Mutating a minibinder against a MarR family regulator

The target was a MarR family transcriptional regulator from Deferribacterales.

Target sequence: MYDNEHLCMDLILNIRKINRLLDKYTKYLNQKYNITLPQLICLYEIKKERSINLTELTRHVNLNNSAITGIIDRLEMKGYVQRVKSGQDRRIINIELTEKGIDFVDRSFQVLEEDCFFEKNKFDEQAIIDLIKSIHKITDSIDPEVKKMKIN

Starting binder sequence: MEIDWSQWEELEDLLSEHEGDIEAALRAFLRRNQPDFEEIVKAFPNADGSVFTVYARIGGEVYVFDFYLSYDGDVLAVDVFRSAKL

The predicted pose of the binder on its target:
Amino acid sequence: MYDNEHLCMDLILNIRKINRLLDKYTKYLNQKYNITLPQLICLYEIKKERSINLTELTRHVNLNNSAITGIIDRLEMKGYVQRVKSGQDRRIINIELTEKGIDFVDRSFQVLEEDCFFEKNKFDEQAIIDLIKSIHKITDSIDPEVKKMKIN
Amino acid sequence: MEIDWSQWEELEDLLSEHEGDIEAALRAFLRRNQPDFEEIVKAFPNADGSVFTVYARIGGEVYVFDFYLSYDGDVLAVDVFRSAKL
């Protein structure tokens, strides 16, 4: 029977392997297609929610908070998103895709289907859903004190 | 302006030559590839170090270069756009 320290380290090592491969894929997409994957991820989340404030977007993307703010500013400058006041509480600023932003996301996803990160036909839809649920369990189990750590 | 495939390889070589100094590598890259390159206006990381931004004057216009970094500091992506007039 393995102890918990061994299993936890095995999990960490596998997460690091996935991160390295995703970094390679991110670089590949940028070099070949001029796609900036961090920006595309933000655009996808905005499209999925149709209208979302920055606080909610940060929670959905679950990446670097300061990076997300900068990403939204750049996307607005590029004409892919716009800031709109909420109809329910005009103090709340929502972020929505423009027509140009929707078109960009749709074209980018065609690229992702042709040059997919995963081996084609490796997973059916239910298998992917189950994997997503497992990943959510991992992120939900991370110590809140770890989540608050700053790297200086 | 956009960085095409062949220019990306040159940028990677310059990043290696300059030991990851993004400002120095971009300066060298722009000198070689943009005859109307004038100066780097400013360069700085964001708060958590995930993005390094360079403002460069090219042909009288300011261009913004956002370098997206891995956790280990490697450049993963570059996004370029023309800034509104300063």

Every structure and outcome below was predicted by computer, and none was tested in the laboratory.

1. Binder mutant Glu2→Asn + Ala47→His + Val64→Glu + Phe81→Gln scored far below the starting design, which remained the reference, the best design so far. Glu2 had hydrogen-bonded to target Asn34, and Phe81 had rested against target Arg74 and Met77, while Ala47 and Val64 only grazed the surface. The mutant could not be placed reliably on the target, and no single mutation could be blamed.

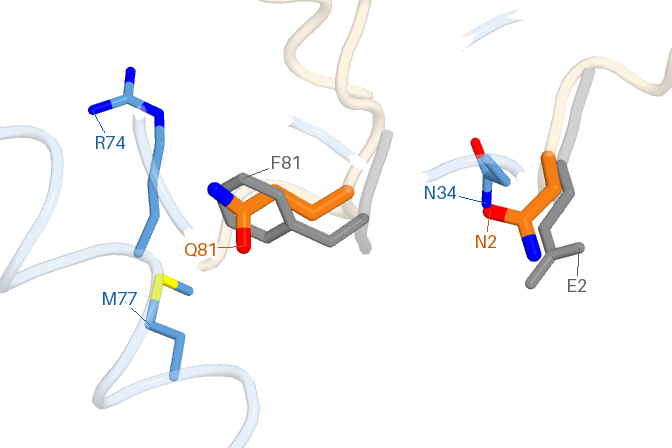
Phe81→Gln and Glu2→Asn with target Asn34, Arg74 and Met77, showing old side chains in gray, new ones in orange and target residues in blue. The close-ups each come from a single predicted structure, whose polar contacts are dashed; the text goes by what most predictions agree on, which may be fewer bonds.

2. Glu12→Asp + Asp36→Glu + Ser70→Asn + Val80→Ile was expected to help and became the reference. The shorter Asp12 kept the salt bridge to target Lys27, and Asn70 hydrogen-bonded to target Asp23, which serine had scarcely reached. Binder positions 36 and 80 stayed off the interface. The longer amide at 70 may have outweighed hydrogen bonds lost elsewhere, to target Asn30 and Asn34, but it was not tested alone.

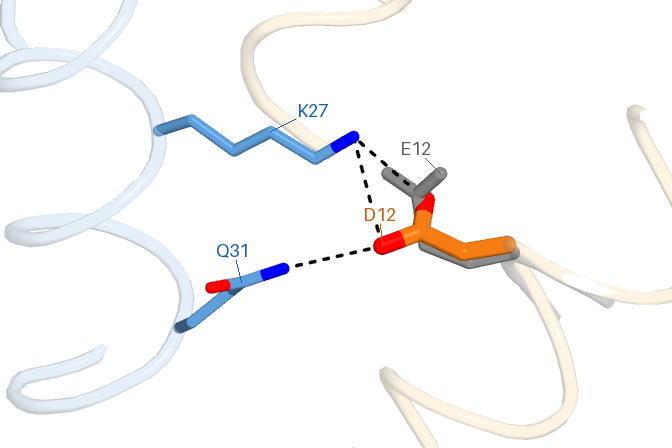
Glu12→Asp with target Lys27 and Gln31.

3. Ser50→Thr + Tyr68→Arg + Val78→Tyr + Asp79→Val scored far below the reference. Tyr68 had covered target Thr36, Pro38 and Ile71, Asp79 had paired with target Lys78, and both had hydrogen-bonded to target Gln39. Val78 had made a backbone hydrogen bond to target Asn30. No dependable complex emerged, plausibly because an aromatic surface and a complementary charge were removed together.

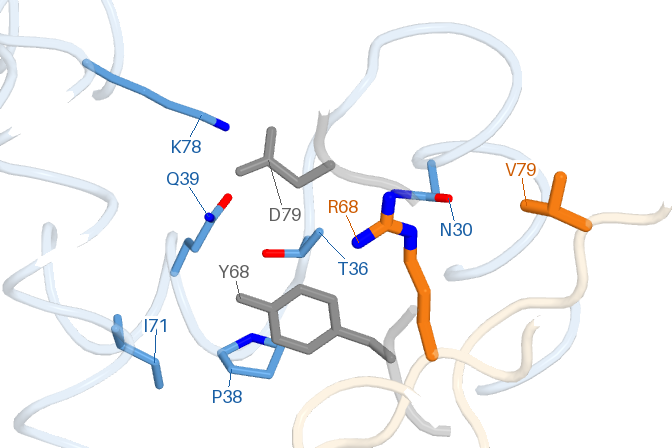
Tyr68→Arg and Asp79→Val with target Thr36, Pro38, Gln39, Ile71 and Lys78.

4. Trp8→His scored far above the reference and was carried forward. Tryptophan, in the binder's first helix, had simply leaned on target Gln31. Histidine kept that contact, settled against target Asn30, and hydrogen-bonded to the Asn30 backbone and to target Asn34. Binder Ile3 also gained a backbone hydrogen bond to Asn34. A compact ring able to donate and accept hydrogen bonds probably suited this amide-rich patch better than a bulky indole.

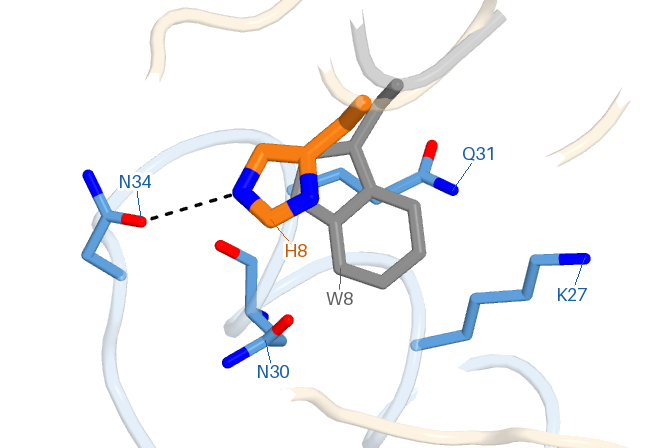
Trp8→His with target Lys27, Asn30, Gln31 and Asn34.

5. Tyr68→Leu was expected to hurt greatly. From the binder's third strand, tyrosine had spanned target Thr36, Pro38 and Ile71 and hydrogen-bonded to target Gln39, whereas leucine retained only the Pro38 contact. Hydrophobicity alone was apparently insufficient: the branched side chain lacked the reach and flat face of a ring.

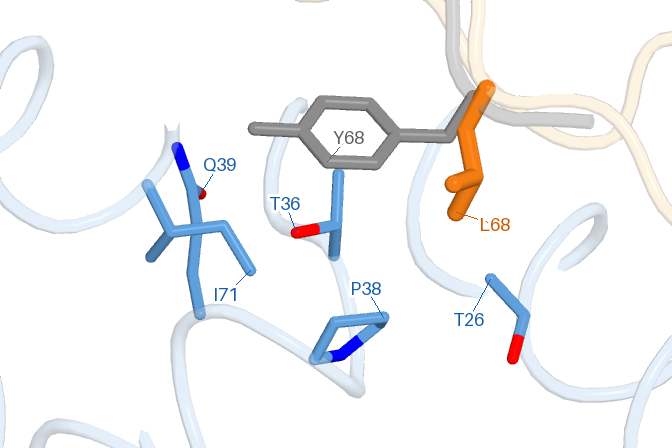
Tyr68→Leu with target Thr36, Pro38, Gln39 and Ile71.

6. The mutant Ser16→Lys + Pro45→Leu + Val75→Ser + Ile80→Val scored far below the reference. Its position on the target was uncertain, and the old contacts did not explain why: Val75 had brushed target Lys27, and the others had made no lasting contact. An effect on the binder's own fold was one possibility.

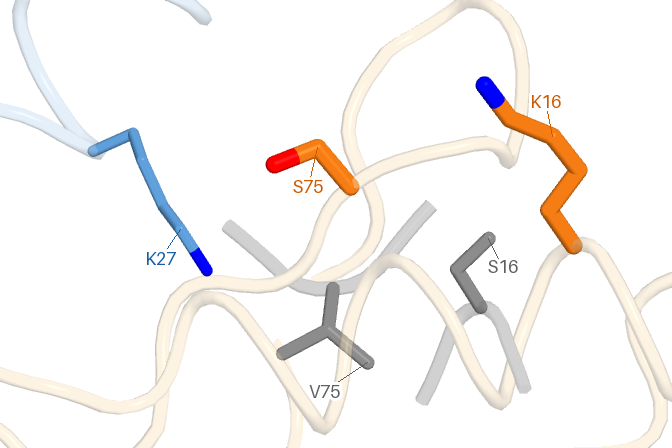
Val75→Ser and Ser16→Lys with target Lys27.

7. Ile3→Phe was expected to hurt badly. The backbone hydrogen bond from this binder loop position to target Asn34 gave way to a glancing contact, and binder His8 lost its hydrogen bonds to target Asn30 and Asn34. The larger side chain may have displaced the surrounding segment, suggesting that a side chain can matter even where the backbone makes the bond.

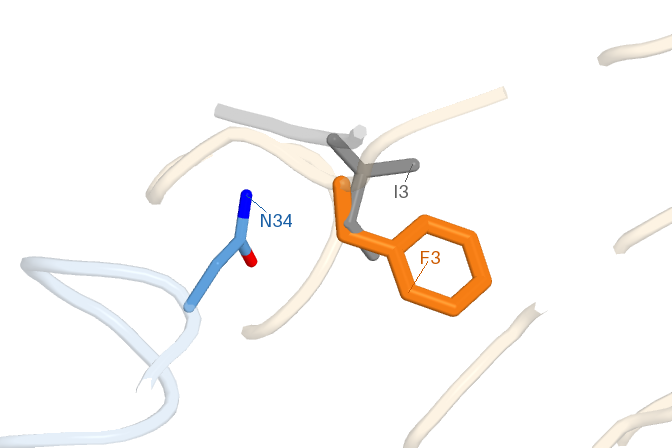
Ile3→Phe with target Asn34.

8. Glu2→Tyr + His8→Leu + Asp66→Gln + Leu76→Ser scored far below the reference. No trustworthy binding arrangement was found. Leucine could not reproduce histidine's hydrogen bonds to target Asn30 and Asn34, glutamine lacked the charge that had paired with target Arg74, and serine offered less surface to target Asp23 and Thr26. Any of these, or the change at position 2, could have contributed.

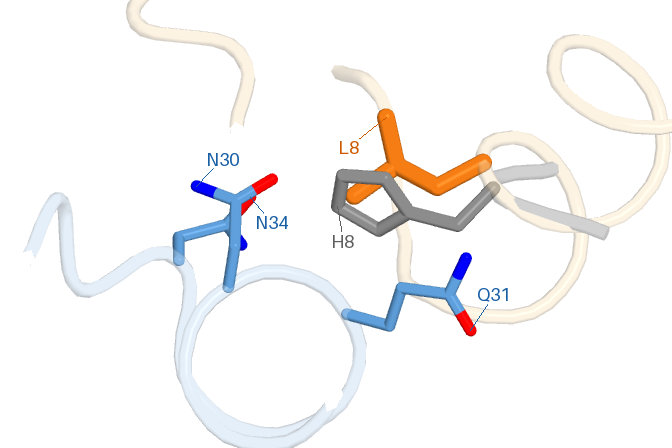
His8→Leu, overlaid on the reference's pose, with target Asn30, Gln31 and Asn34.

9. Trp5→Gln + Phe44→Glu + Tyr71→Glu + Asp74→Glu scored above the reference and replaced it. Gln5 lay against target Gln31 and Lys32, where tryptophan had met target Tyr28 and Lys32. Binder Glu74 formed a salt bridge with target Arg20 that the shorter aspartate had not made, although it also approached the like-charged target Asp23. Binder positions 44 and 71 had no stable target partner. The new ion pair was a plausible contributor, but its share was not isolated.

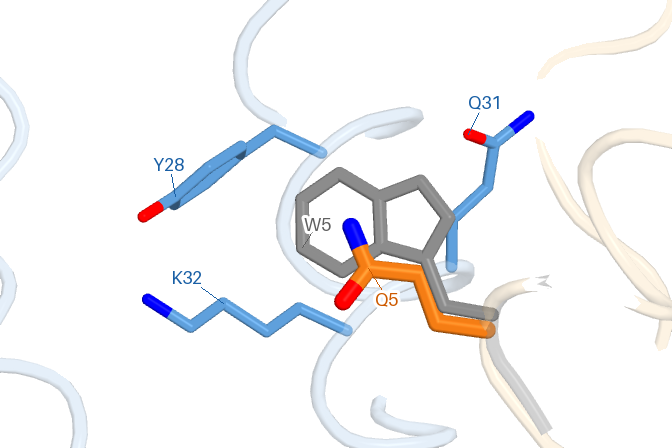
Trp5→Gln with target Tyr28, Gln31 and Lys32.

10. Together, Glu2→Arg + Ile3→Arg + Asp66→Met + Asp79→Asn were expected to hurt severely. The two aspartates had formed salt bridges with target Arg74 and Lys78, and the mutant had no well-defined placement. Removing acids while adding arginines probably made the binder a poorer match for this positively charged patch.

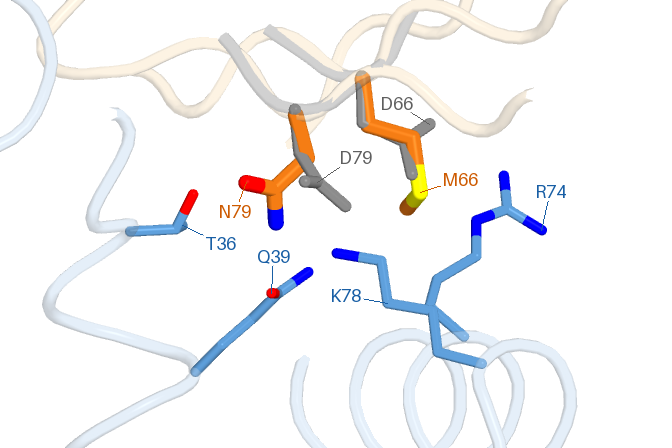
Asp79→Asn and Asp66→Met, overlaid on the reference's pose, with target Thr36, Gln39, Arg74 and Lys78.

11. Glu2→Gly + Glu9→Pro + Tyr55→Arg + Glu74→Leu scored far below the reference. Arg55 brought a positive charge near target Arg74, Leu74 gave up the salt bridge to target Arg20, and binder Ile3 lost its backbone bond to target Asn34. Charge repulsion, the missing bonds and a proline within the binder's first helix were all possible causes.

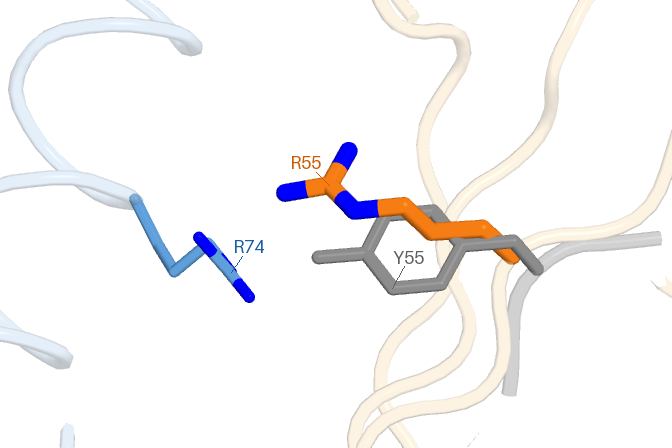
Tyr55→Arg with target Arg74.

12. His8→Tyr + Thr53→Tyr + Glu74→Trp + Leu76→Lys was expected to hurt a great deal. The modelled complex was too uncertain to yield new contacts. The mutations replaced the histidine bonded to target Asn30 and Asn34, the acid paired with target Arg20, and the leucine nestled against target Asp23 and Thr26. Each substitute was larger, so crowding may have added to the damage.

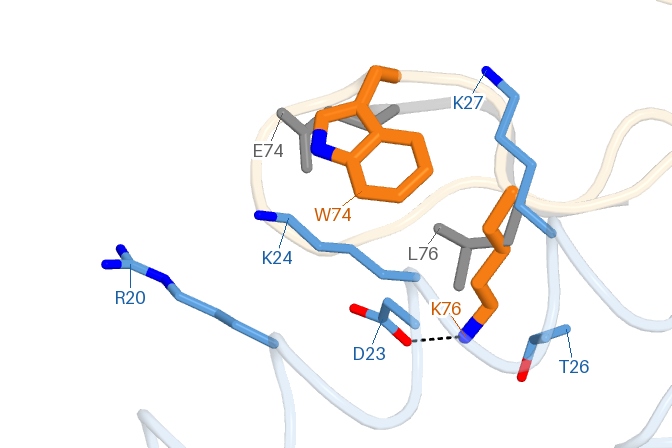
Leu76→Lys and Glu74→Trp with target Arg20, Asp23, Lys24, Thr26 and Lys27.

13. Tyr68→Phe scored about level with the reference, and tyrosine was kept. Phenylalanine lost the hydrogen bond to target Gln39 but still lay against it, as well as target Thr36, Pro38 and Ile71. Set beside the leucine mutant, this suggested that the aromatic ring did most of the work and the hydroxyl was dispensable.

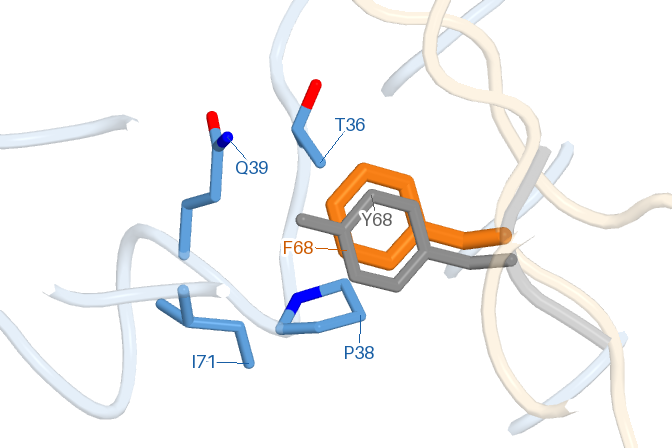
Tyr68→Phe with target Thr36, Pro38, Gln39 and Ile71.

14. With Ile3→Leu + Glu9→Gln + Asp66→Arg + Glu74→Asp, the binder scored far below the reference. Leu3 preserved the backbone bond to target Asn34. Arg66 exchanged the salt bridge with target Arg74 for a hydrogen bond to the backbone of target Gly70, while binder Asp79 picked up the abandoned arginine. The shortened acid at binder position 74 no longer engaged target Arg20. The new interactions apparently did not compensate for the lost ion pairs.

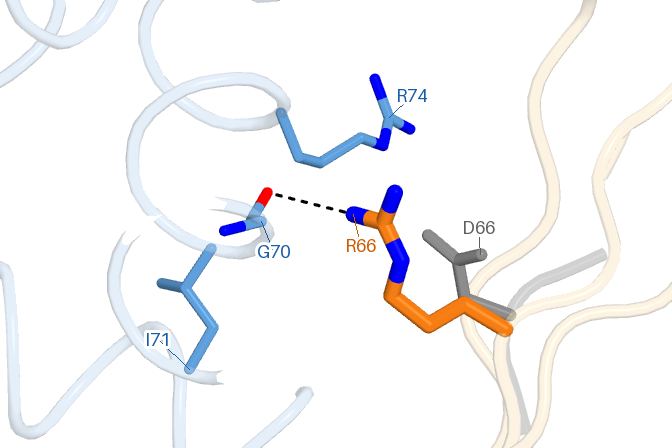
Asp66→Arg with target Gly70, Ile71 and Arg74.

15. Ala84→Arg was expected neither to help nor to hurt appreciably, and was not adopted. Neither side chain made persistent contact with the target from this loop near the binder's end, which probably explained why the added bulk and charge were tolerated.

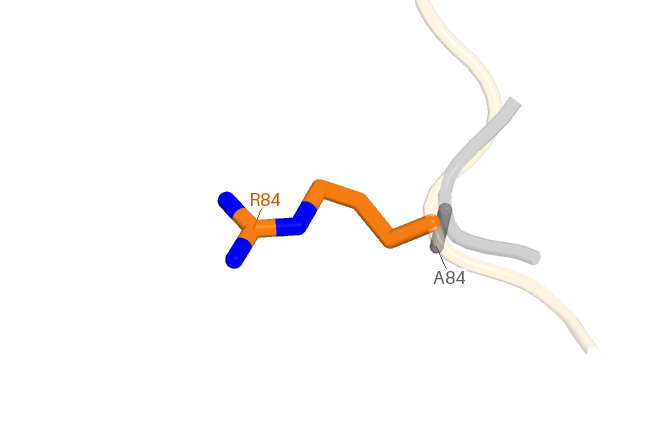
Ala84→Arg, with no target residue near enough to draw.

16. Phe81→Ala scored about the same as the reference, which was retained. The ring's contacts with target Arg74 and Met77 disappeared, but alanine touched target Lys78, binder Val64 settled against target Arg74, and binder Asp79 gained a hydrogen bond to target Thr36. These adjustments may have offset the loss, so an aromatic residue at the interface was not necessarily an essential one.

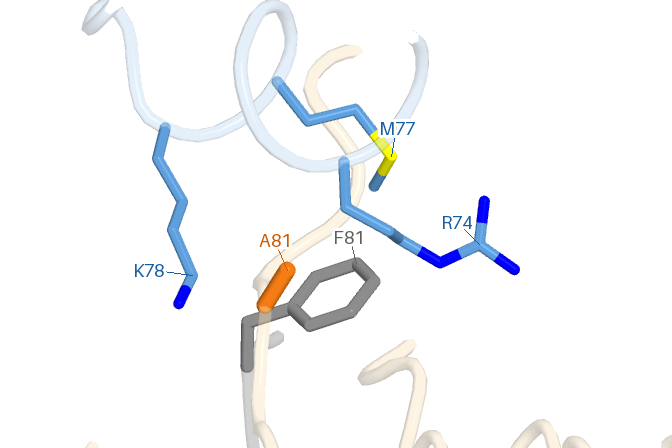
Phe81→Ala with target Arg74, Met77 and Lys78.

The best design overall was mutant 9, which scored far above the start and had a confidently predicted interface. It carried Trp5→Gln + Trp8→His + Glu12→Asp + Asp36→Glu + Phe44→Glu + Ser70→Asn + Tyr71→Glu + Asp74→Glu + Val80→Ile.

Final binder sequence: MEIDQSQHEELDDLLSEHEGDIEAALRAFLRRNQPEFEEIVKAEPNADGSVFTVYARIGGEVYVFDFYLNEDGEVLAVDIFRSAKL

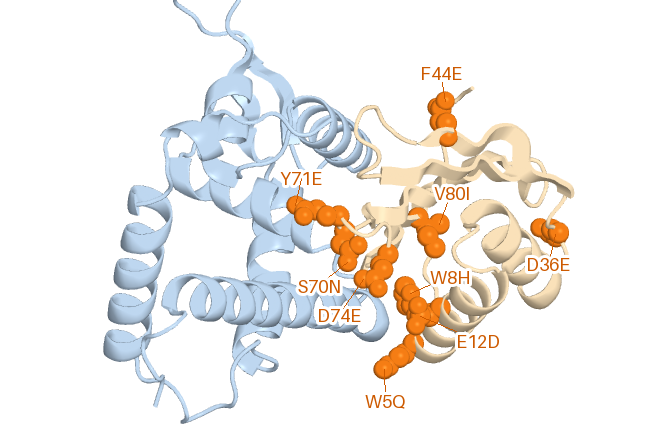
The final complex, with the target in pale blue, the binder in pale orange and side chains that differ from the start as orange spheres.

On the evidence of single mutations, the predictions favored three binder features: histidine at 8, hydrogen-bonding to target Asn30 and Asn34; tyrosine or phenylalanine rather than leucine at 68, covering target Thr36, Pro38 and Ile71; and isoleucine rather than phenylalanine at 3, beside target Asn34.

Less directly, they favored binder acids facing the target's basic residues: Asp12 for Lys27, Asp66 for Arg74, Glu74 for Arg20 and Asp79 for Lys78. Binder Asn70 and Leu76 supplied a hydrogen bond and nonpolar packing around target Asp23, while binder Ala77 and Val78 held the fourth strand against target Asn30, though none of these positions was tested alone. Binder positions 81 and 84 each tolerated a very different side chain. The predictions argued against shrinking the ring at 68 to an aliphatic group or disturbing the hydrogen bonds around His8 and, from combined mutants only, against neutralizing or reversing the interface acids, making position 76 polar, or placing positive charge beside target Arg74.